Replacements in a minibinder against a DUF192 protein

The target is a DUF192 domain-containing protein from Rhodobacterales.

Target sequence: MSLKGDWGQADFSVEIADEPDERSLGLMNRPEMPQQAGMLFIYERPQSVSFWMRNTLIPLDMIFIDEDGQVQKVHENAVPLDETPIFGGADILAVLEINGGLASKLGIAEGTLVRHQDLPQDSAAWACE

Starting binder sequence: QQFPYDLNDPSHQEEVFKILDRKYREGDYKLAENLARYARKAAEKKGLKEFKKRIEEFLKKFQ

Predicted complex (target, then binder):
């Protein structure tokens, strides 16, 4: 998975959560995650999405992505075990979770373009080759 | 991971109180307060007056 913007480009090795059970489980109970790793949550259609940190032991950045592969919101440093919902937006197709603090360190912000083969390619602002 | 609750549903409101009570019993007071304040704001926005009153009663624990 690749991200790019005015800040440059970054690549992540992602696990895919594209079924309801996988999206509900997420990164629960993981004591650590490699700095270049993440989880990409994918929905069948754009929808309103809220996320939380139930049973999640490491800080995460949550990156909310629309159907065009454009970042709409970045929630930085979600607090481990905090079951307070974080609203990502109304027209979200995917969410990328990475280690907390990386989005700020790399400059990942709203308007960042993302590329992954499992995202819609026909509408993509940055399509796969 | 995905947050699964719709606060218009009374059974989901009860799940929120189960979470609040668990966080309080476990000593996670800041996390309990954070969720309670979120739920109060959501209840106000949705016009859920009884749910809001129950949350406000819970929040008295932090006064």

All structures and binding effects described here, however plausible, are computed predictions rather than measurements.

With the starting binder as the reference, what does I19R in helix 1 do? It is predicted to impair binding. The binder's I19 rests against target W52 and E83, whereas the arginine variant cannot be placed reliably on the target. Arginine might seem a good partner for E83, but the site probably prefers a compact nonpolar group beside the tryptophan. The reference keeps I19.

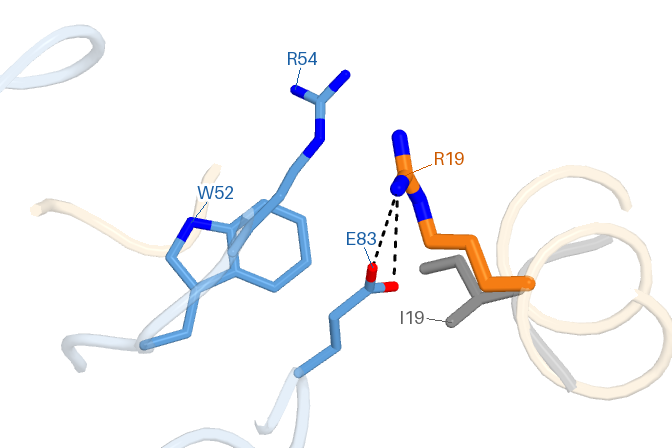
I19R near target W52, R54 and E83, with the old side chain in gray, the new one in orange and target residues in blue. Dashes in these pictures mark polar contacts in a single prediction; the text follows the consensus of the predictions, so the two can differ.

How does R22A, in the same helix, compare with the reference? This replacement is predicted to be strongly deleterious, and it is dropped. The binder's R22 forms a salt bridge with target E83 while lying near the positive charge of target R54. With alanine, no dependable binding mode emerges, which suggests that the salt bridge is worth more than relief from the repulsion.

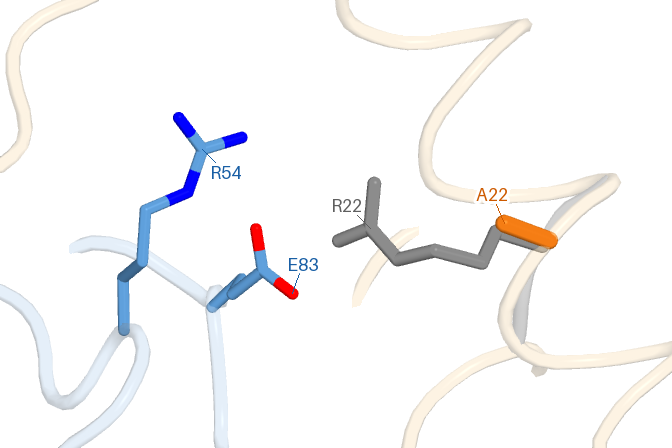
R22A laid onto the reference pose, with target R54 and E83.

What follows from Q1K at the binder's N-terminus? Binding is predicted to diminish sharply. Q1 nestles against target S24, M28 and W52, pairs its backbone with that of W52, and hydrogen bonds to T56 and the backbone of R54. Its own backbone also bonds to target E97. The lysine variant has no well-defined placement, perhaps because an ammonium group cannot both donate and accept hydrogen bonds as an amide does. Q1 stays.

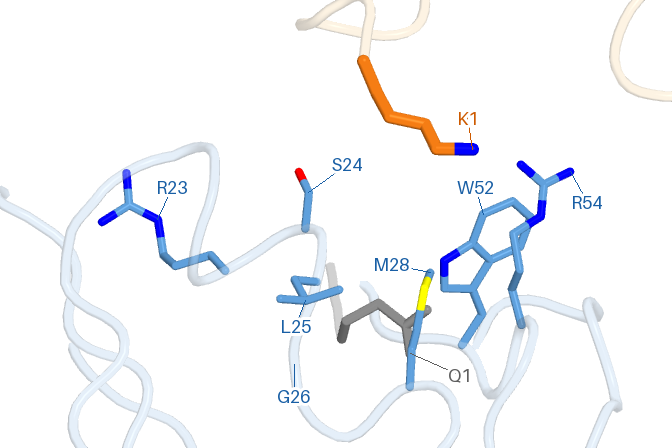
Q1K laid onto the reference pose, among target residues including S24, M28, W52 and R54.

How does the binder fare with I19T? The modelled interface deteriorates, so isoleucine is retained. Threonine preserves the branched shape but is smaller and carries a hydroxyl, probably offering less nonpolar surface to target W52 and E83. The variant's position is too uncertain to show what the threonine touches.

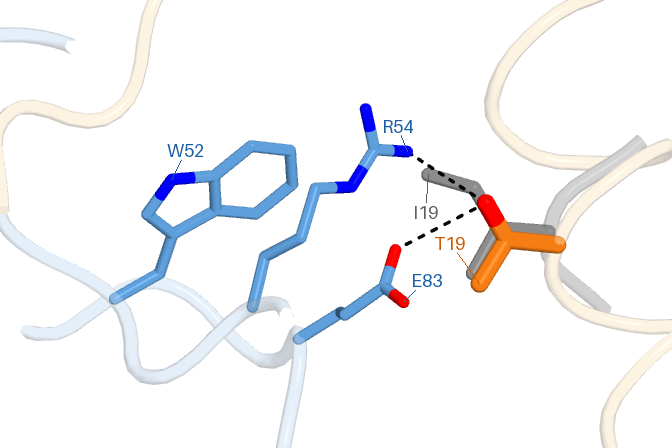
I19T beside target W52, R54 and E83.

What is the effect of N34L in helix 2? It is predicted to destabilize the complex severely and is set aside. The binder's N34 only grazes target D82 and T84, and the leucine variant yields no trustworthy arrangement. A nonpolar group may sit poorly beside these polar residues, though such light contact does not explain so large a loss.

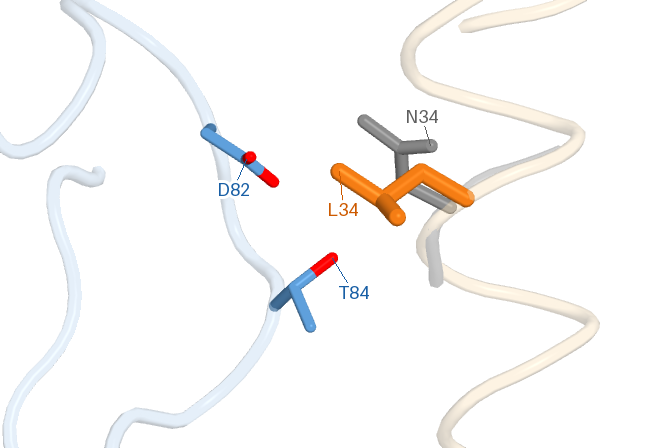
N34L superimposed on the reference pose, with target D82 and T84.

What happens when I19T is combined with L31K in helix 2? The pair is predicted to impair binding. In the reference, I19 meets target W52 and E83, and L31 lies against target L81 and D82. In the variant the binder shifts: T19 touches target A90 and D91, while K31 contacts target E67 and forms a salt bridge with D68.

The shift also reaches the binder's N-terminal loop. Q2 gains contact with target R23 and D6 hydrogen bonds to target S48, but Q2 loses its bond to target Y43 and its contact with F51, and Y5 leaves target W52. The new interactions apparently do not repay the lost ones. Since I19T is unfavorable by itself, the share due to L31K is unclear, and neither is kept.

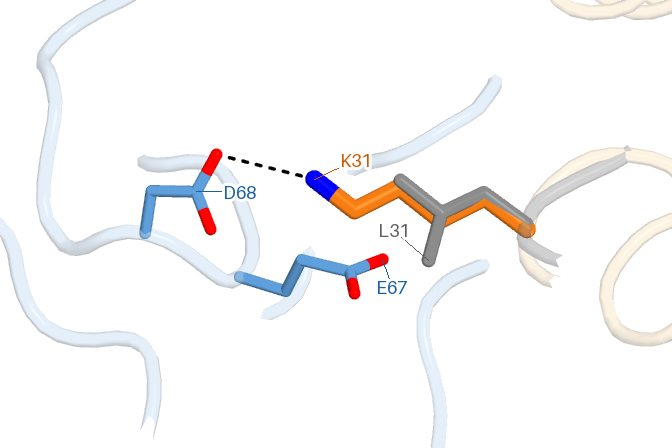
L31K with target E67 and D68, the old binder laid onto the new pose.

What do Q1T and Q2L do together? They are predicted to be highly deleterious, leaving the reference unchanged. Next to the Q1 network, the binder's Q2 lies against target Y43 and F51, hydrogen bonds to Y43, and uses its backbone to bond to target R23 and W52. The variant has no reliable placement. Threonine may be too short for the partners of Q1, and leucine has no polar tip for Y43, but their effects cannot be separated.

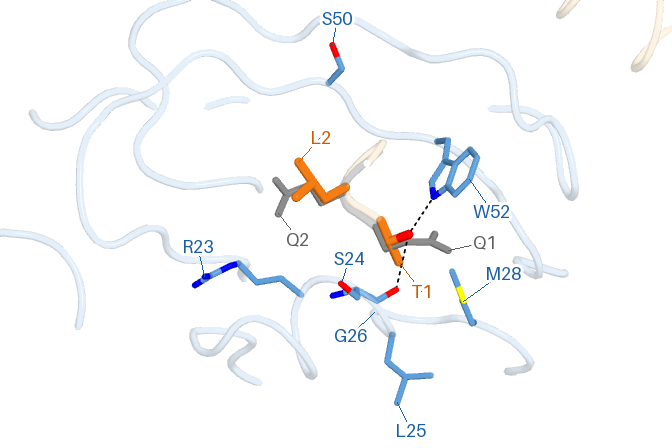
Q1T and Q2L among target residues including R23, S24, M28, S50 and W52.

How does Y38H in helix 2 affect the complex? The modelled interface deteriorates markedly, and tyrosine stays. The binder's Y38 covers target T84 and P85, and proline is a good partner for an aromatic face. Histidine's smaller, more polar ring probably covers this patch less well, although the variant's contacts cannot be assigned with confidence.

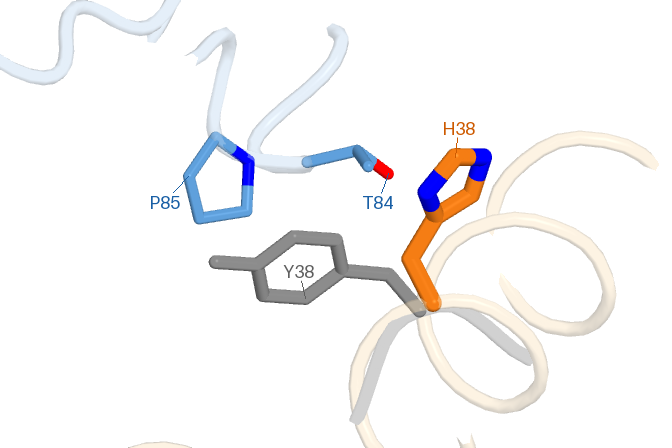
Y38H laid onto the reference pose, with target T84 and P85.

What about F3M in the N-terminal loop? This replacement is predicted to diminish binding greatly and is not adopted. The binder's F3 pairs its backbone with target S50 and sets its ring among S50, F51, W52 and P85. Methionine leaves the binding mode unresolved. It is hydrophobic too, so the loss suggests a need for a flat, rigid ring among these largely cyclic side chains.

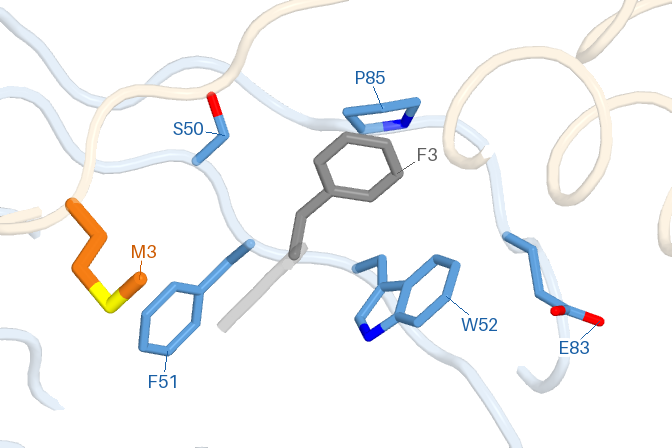
F3M superimposed on the reference pose, with target S50, F51, W52, E83 and P85.

What results from R22Y? A large destabilization of the complex is predicted. Tyrosine is bulky and can hydrogen bond, but it cannot reproduce arginine's salt bridge with target E83, and the variant finds no convincing position. Taken with R22A, this points to charge as more important than size alone. The reference keeps R22.

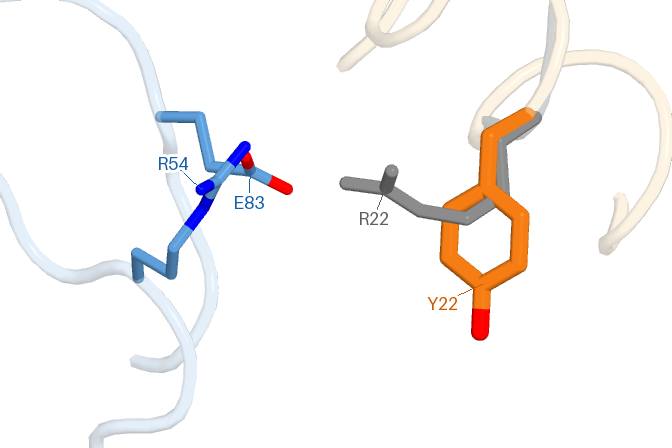
R22Y laid onto the reference pose, beside target R54 and E83.

How does Q1M compare with the reference? It is predicted to impair binding severely, so glutamine remains. Methionine is neutral and similar in length, but lacks an amide to bond with target T56 and the backbone of R54. Its own contacts are uncertain. Loss of that amide could account for both this variant and Q1K, whereas added charge could not.

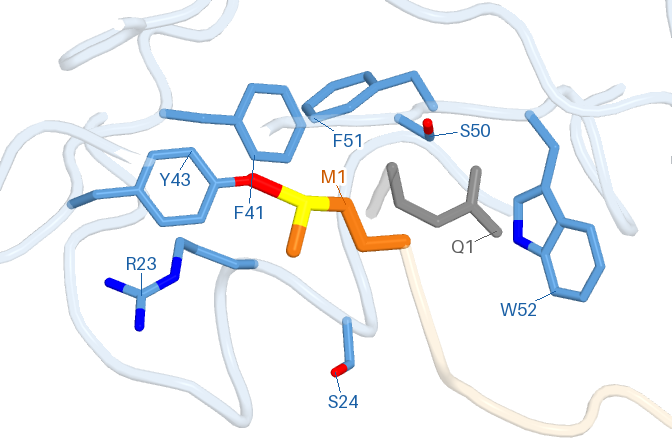
Q1M among target residues including R23, S24, F41, Y43 and W52.

What does N34Y do? It is predicted to be strongly deleterious and is discarded. Asparagine's light touch on target D82 and T84 gives way to a complex that cannot be modelled with confidence. Tyrosine and leucine are both larger and more hydrophobic than asparagine, so a small polar residue may suit this spot, though the contacts offer little evidence.

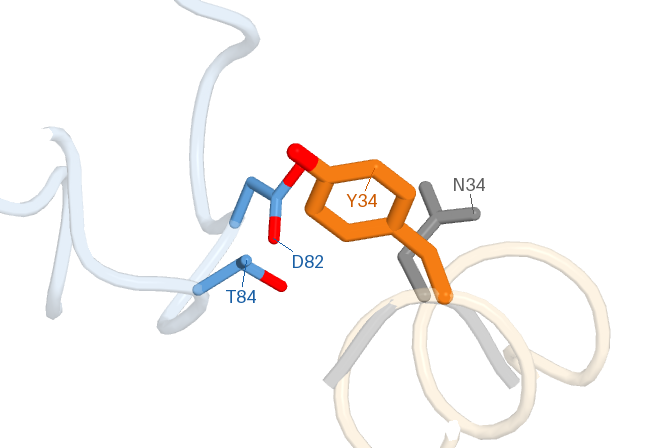
N34Y superimposed on the reference pose, with target D82 and T84.

What is the consequence of I55V in helix 3? The replacement is predicted to improve binding, and this variant becomes the reference. Neither isoleucine nor valine makes lasting contact with the target, and elsewhere the binder's Q2 loses its hydrogen bond to target Y43. The contacts therefore do not explain the gain. A slightly smaller side chain might adjust how the binder's helices fit together.

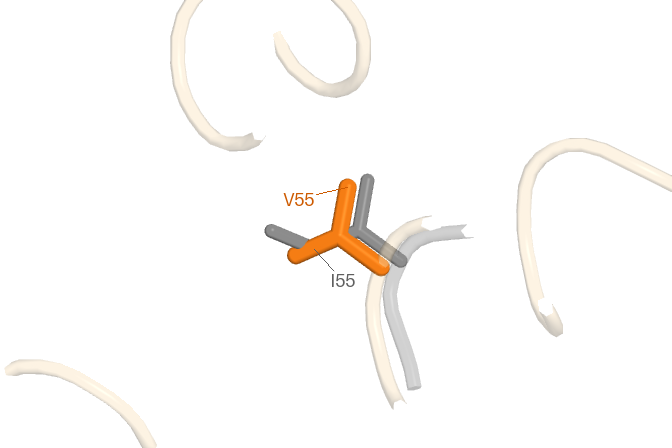
I55V, with no target residue close enough to be drawn.

How do Q1Y and Q2I fare on the reference that carries V55? Together they are predicted to destabilize the complex greatly, and neither is carried forward. Here Q1 retains its hydrogen bonds and also touches target F41, while Q2 lies against target Y43 with its backbone bonded to R23 and W52. The variant cannot be positioned reliably. Tyrosine may crowd the first site and branched isoleucine may hinder the second, but either could be responsible.

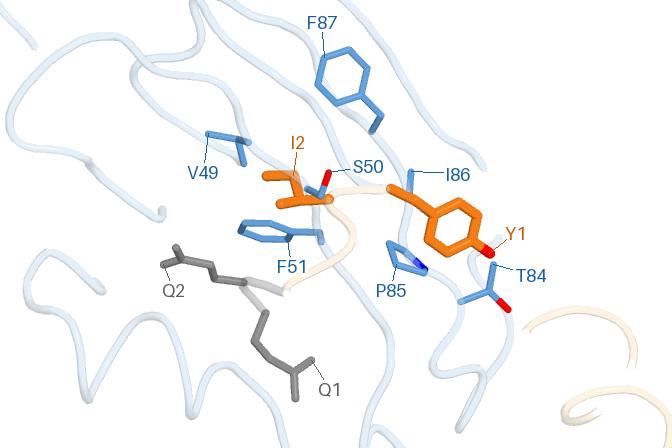
Q1Y and Q2I laid onto the reference pose, with target residues including S50, F51, T84, P85 and F87.

What comes of pairing Q2H with K46Q in helix 2? The combination is predicted to boost binding, and both replacements join V55 in the reference. The binder's H2 preserves the backbone bonds to target R23 and W52, lies against R23 as well as Y43, and restores a hydrogen bond to Y43. A ring with polar nitrogens seems well suited to this mix of packing and bonding. Where K46 has no persistent target partner, Q46 hydrogen bonds to target S48 and touches F87.

Elsewhere in the binder, Q1 gains contact with target L25, N8 bonds to target S48, and L31 reaches target E83. Meanwhile Y5 loses contact with target W52, and I19 with both W52 and E83. Because the replacements arrive together, neither can be given the credit alone.

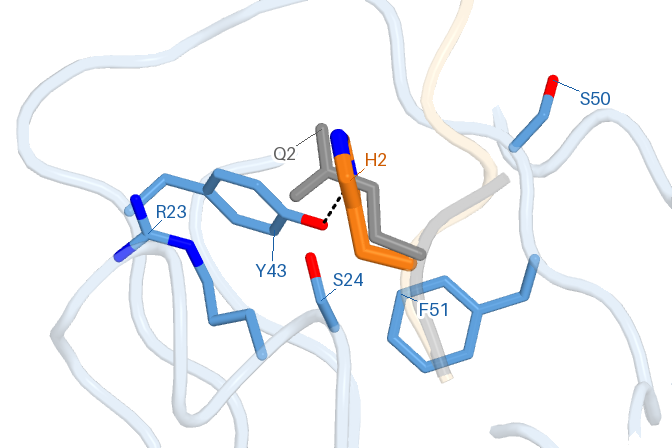
Q2H with target R23, S24, Y43, S50 and F51.

What does K23L in the binder's helix 1 do? It is predicted to be beneficial and enters the reference. Although K23 forms a salt bridge with target E83 in the starting design, it has no lasting target contact by this stage, and L23 merely brushes E83.

The binder's I19 regains its contacts with target W52 and E83, while R22 again lies near the like charge of target R54. The binder also gives up the bond from N8 to target S48 and the contacts of L31 with target E83 and N34 with target T84. The gain may be indirect, with helix-friendly leucine helping to seat I19, but these mixed changes do not settle the cause.

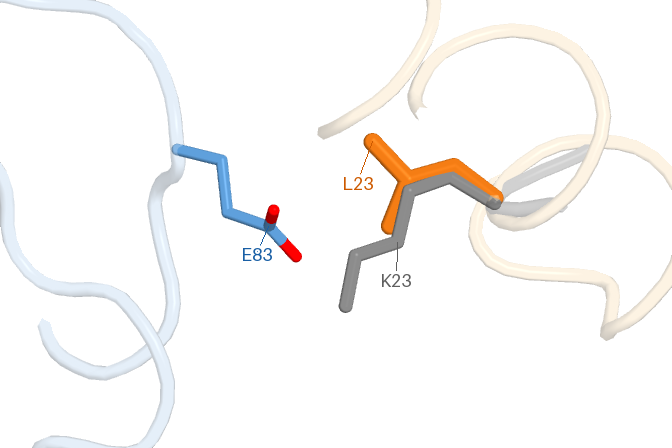
K23L beside target E83, the old binder laid onto the new pose.

How does this reference respond to I19N with L31F? The modelled interface deteriorates sharply, and both are rejected. I19 against target W52 and E83, and L31 against target L81 and D82, give way to an uncertain arrangement. Asparagine is polar, like the arginine and threonine tried at position 19, and phenylalanine may be too bulky at position 31. The variant does not show how the loss divides between them.

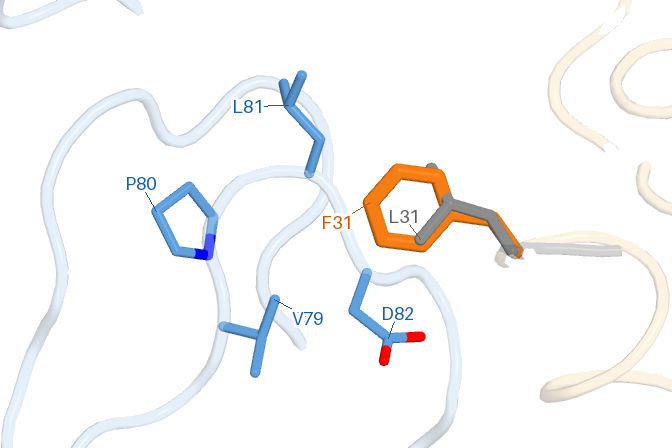
L31F laid onto the reference pose, with target V79, P80, L81 and D82.

What happens with F3I and I19M together? Binding is predicted to diminish steeply, so the reference stands. The binder's F3 and I19 both lean on target W52, and no dependable complex emerges once they are replaced. Both new side chains are hydrophobic, which suggests that shape matters at one or both positions.

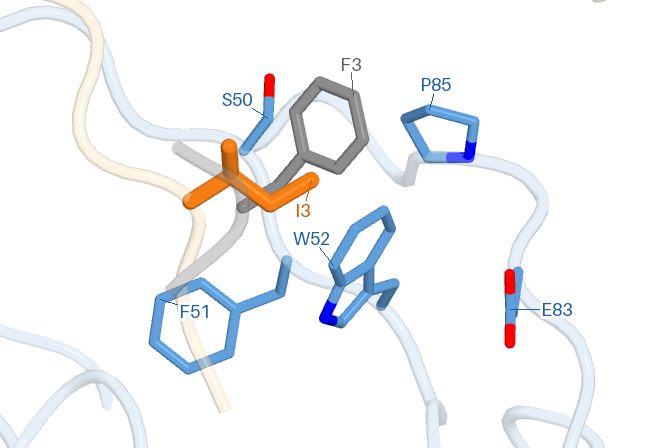
F3I with target S50, F51, W52, E83 and P85.

What is the effect of F3L alone? It is predicted to impair binding heavily, and phenylalanine is retained. The fit of F3 among target S50, F51, W52 and P85 has no reliable counterpart in the variant. Leucine, methionine and isoleucine all lack a broad aromatic face, the likeliest common explanation, although isoleucine is tried only as part of a pair.

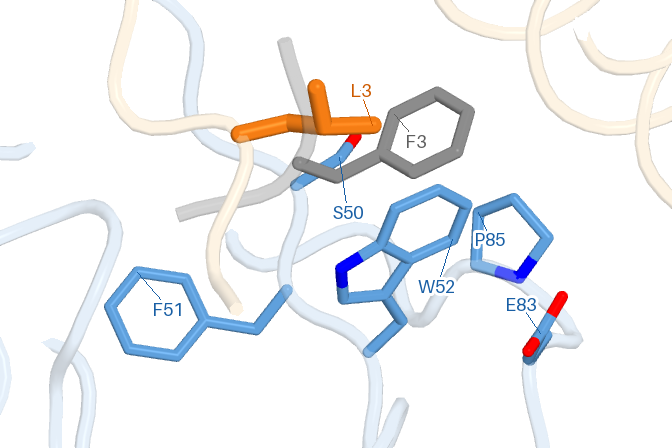
F3L with target S50, F51, W52, E83 and P85.

The best design overall carries Q2H, K23L, K46Q and I55V. It is predicted to bind far better than the starting binder, and its interface is modelled with confidence.

Final binder sequence: QHFPYDLNDPSHQEEVFKILDRLYREGDYKLAENLARYARKAAEKQGLKEFKKRVEEFLKKFQ

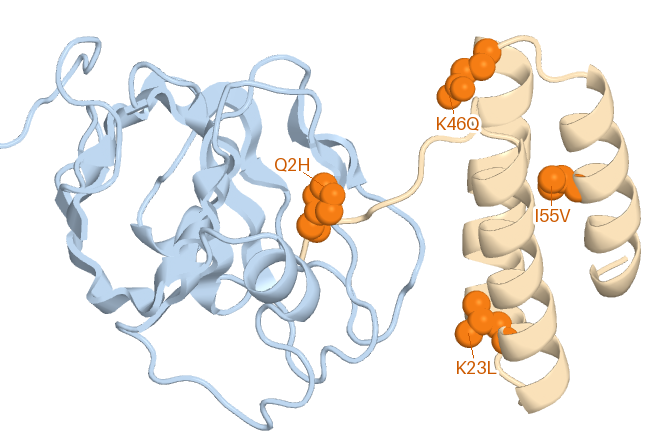
The whole final complex, with the target in pale blue, the binder in pale orange and side chains that differ from the start as orange spheres.

Against this target, the predictions favor a binder whose N-terminal loop forms backbone hydrogen bonds with target R23, S50 and W52. Position 1 is best served by glutamine, whose amide can reach target T56 and the backbone of R54. Position 2 accommodates histidine, which both packs against and bonds to target Y43, and position 3 calls for the aromatic ring of phenylalanine. The binder's P4 and Y5 add cover over target W52.

Along the helices, the predictions favor nonpolar isoleucine at 19 beside target W52, positive arginine at 22 for target E83, and tyrosine at 38 over target T84 and P85. Leucine at 31 meets target L81 and D82, the backbone of L35 bonds to target T84, and small, polar N34 hydrogen bonds to target D82 in the final model. The binder's V55 and L23 are favored despite little or no direct contact. Q46 is supported only in combination with H2 and is not among the final interface contacts.

The changes to avoid, according to these predictions, are removing the amide at position 1, the ring at 3 or the charge at 22, making 19 polar, putting a larger hydrophobic group at 34, and exchanging the ring at 38 for a smaller, more polar one.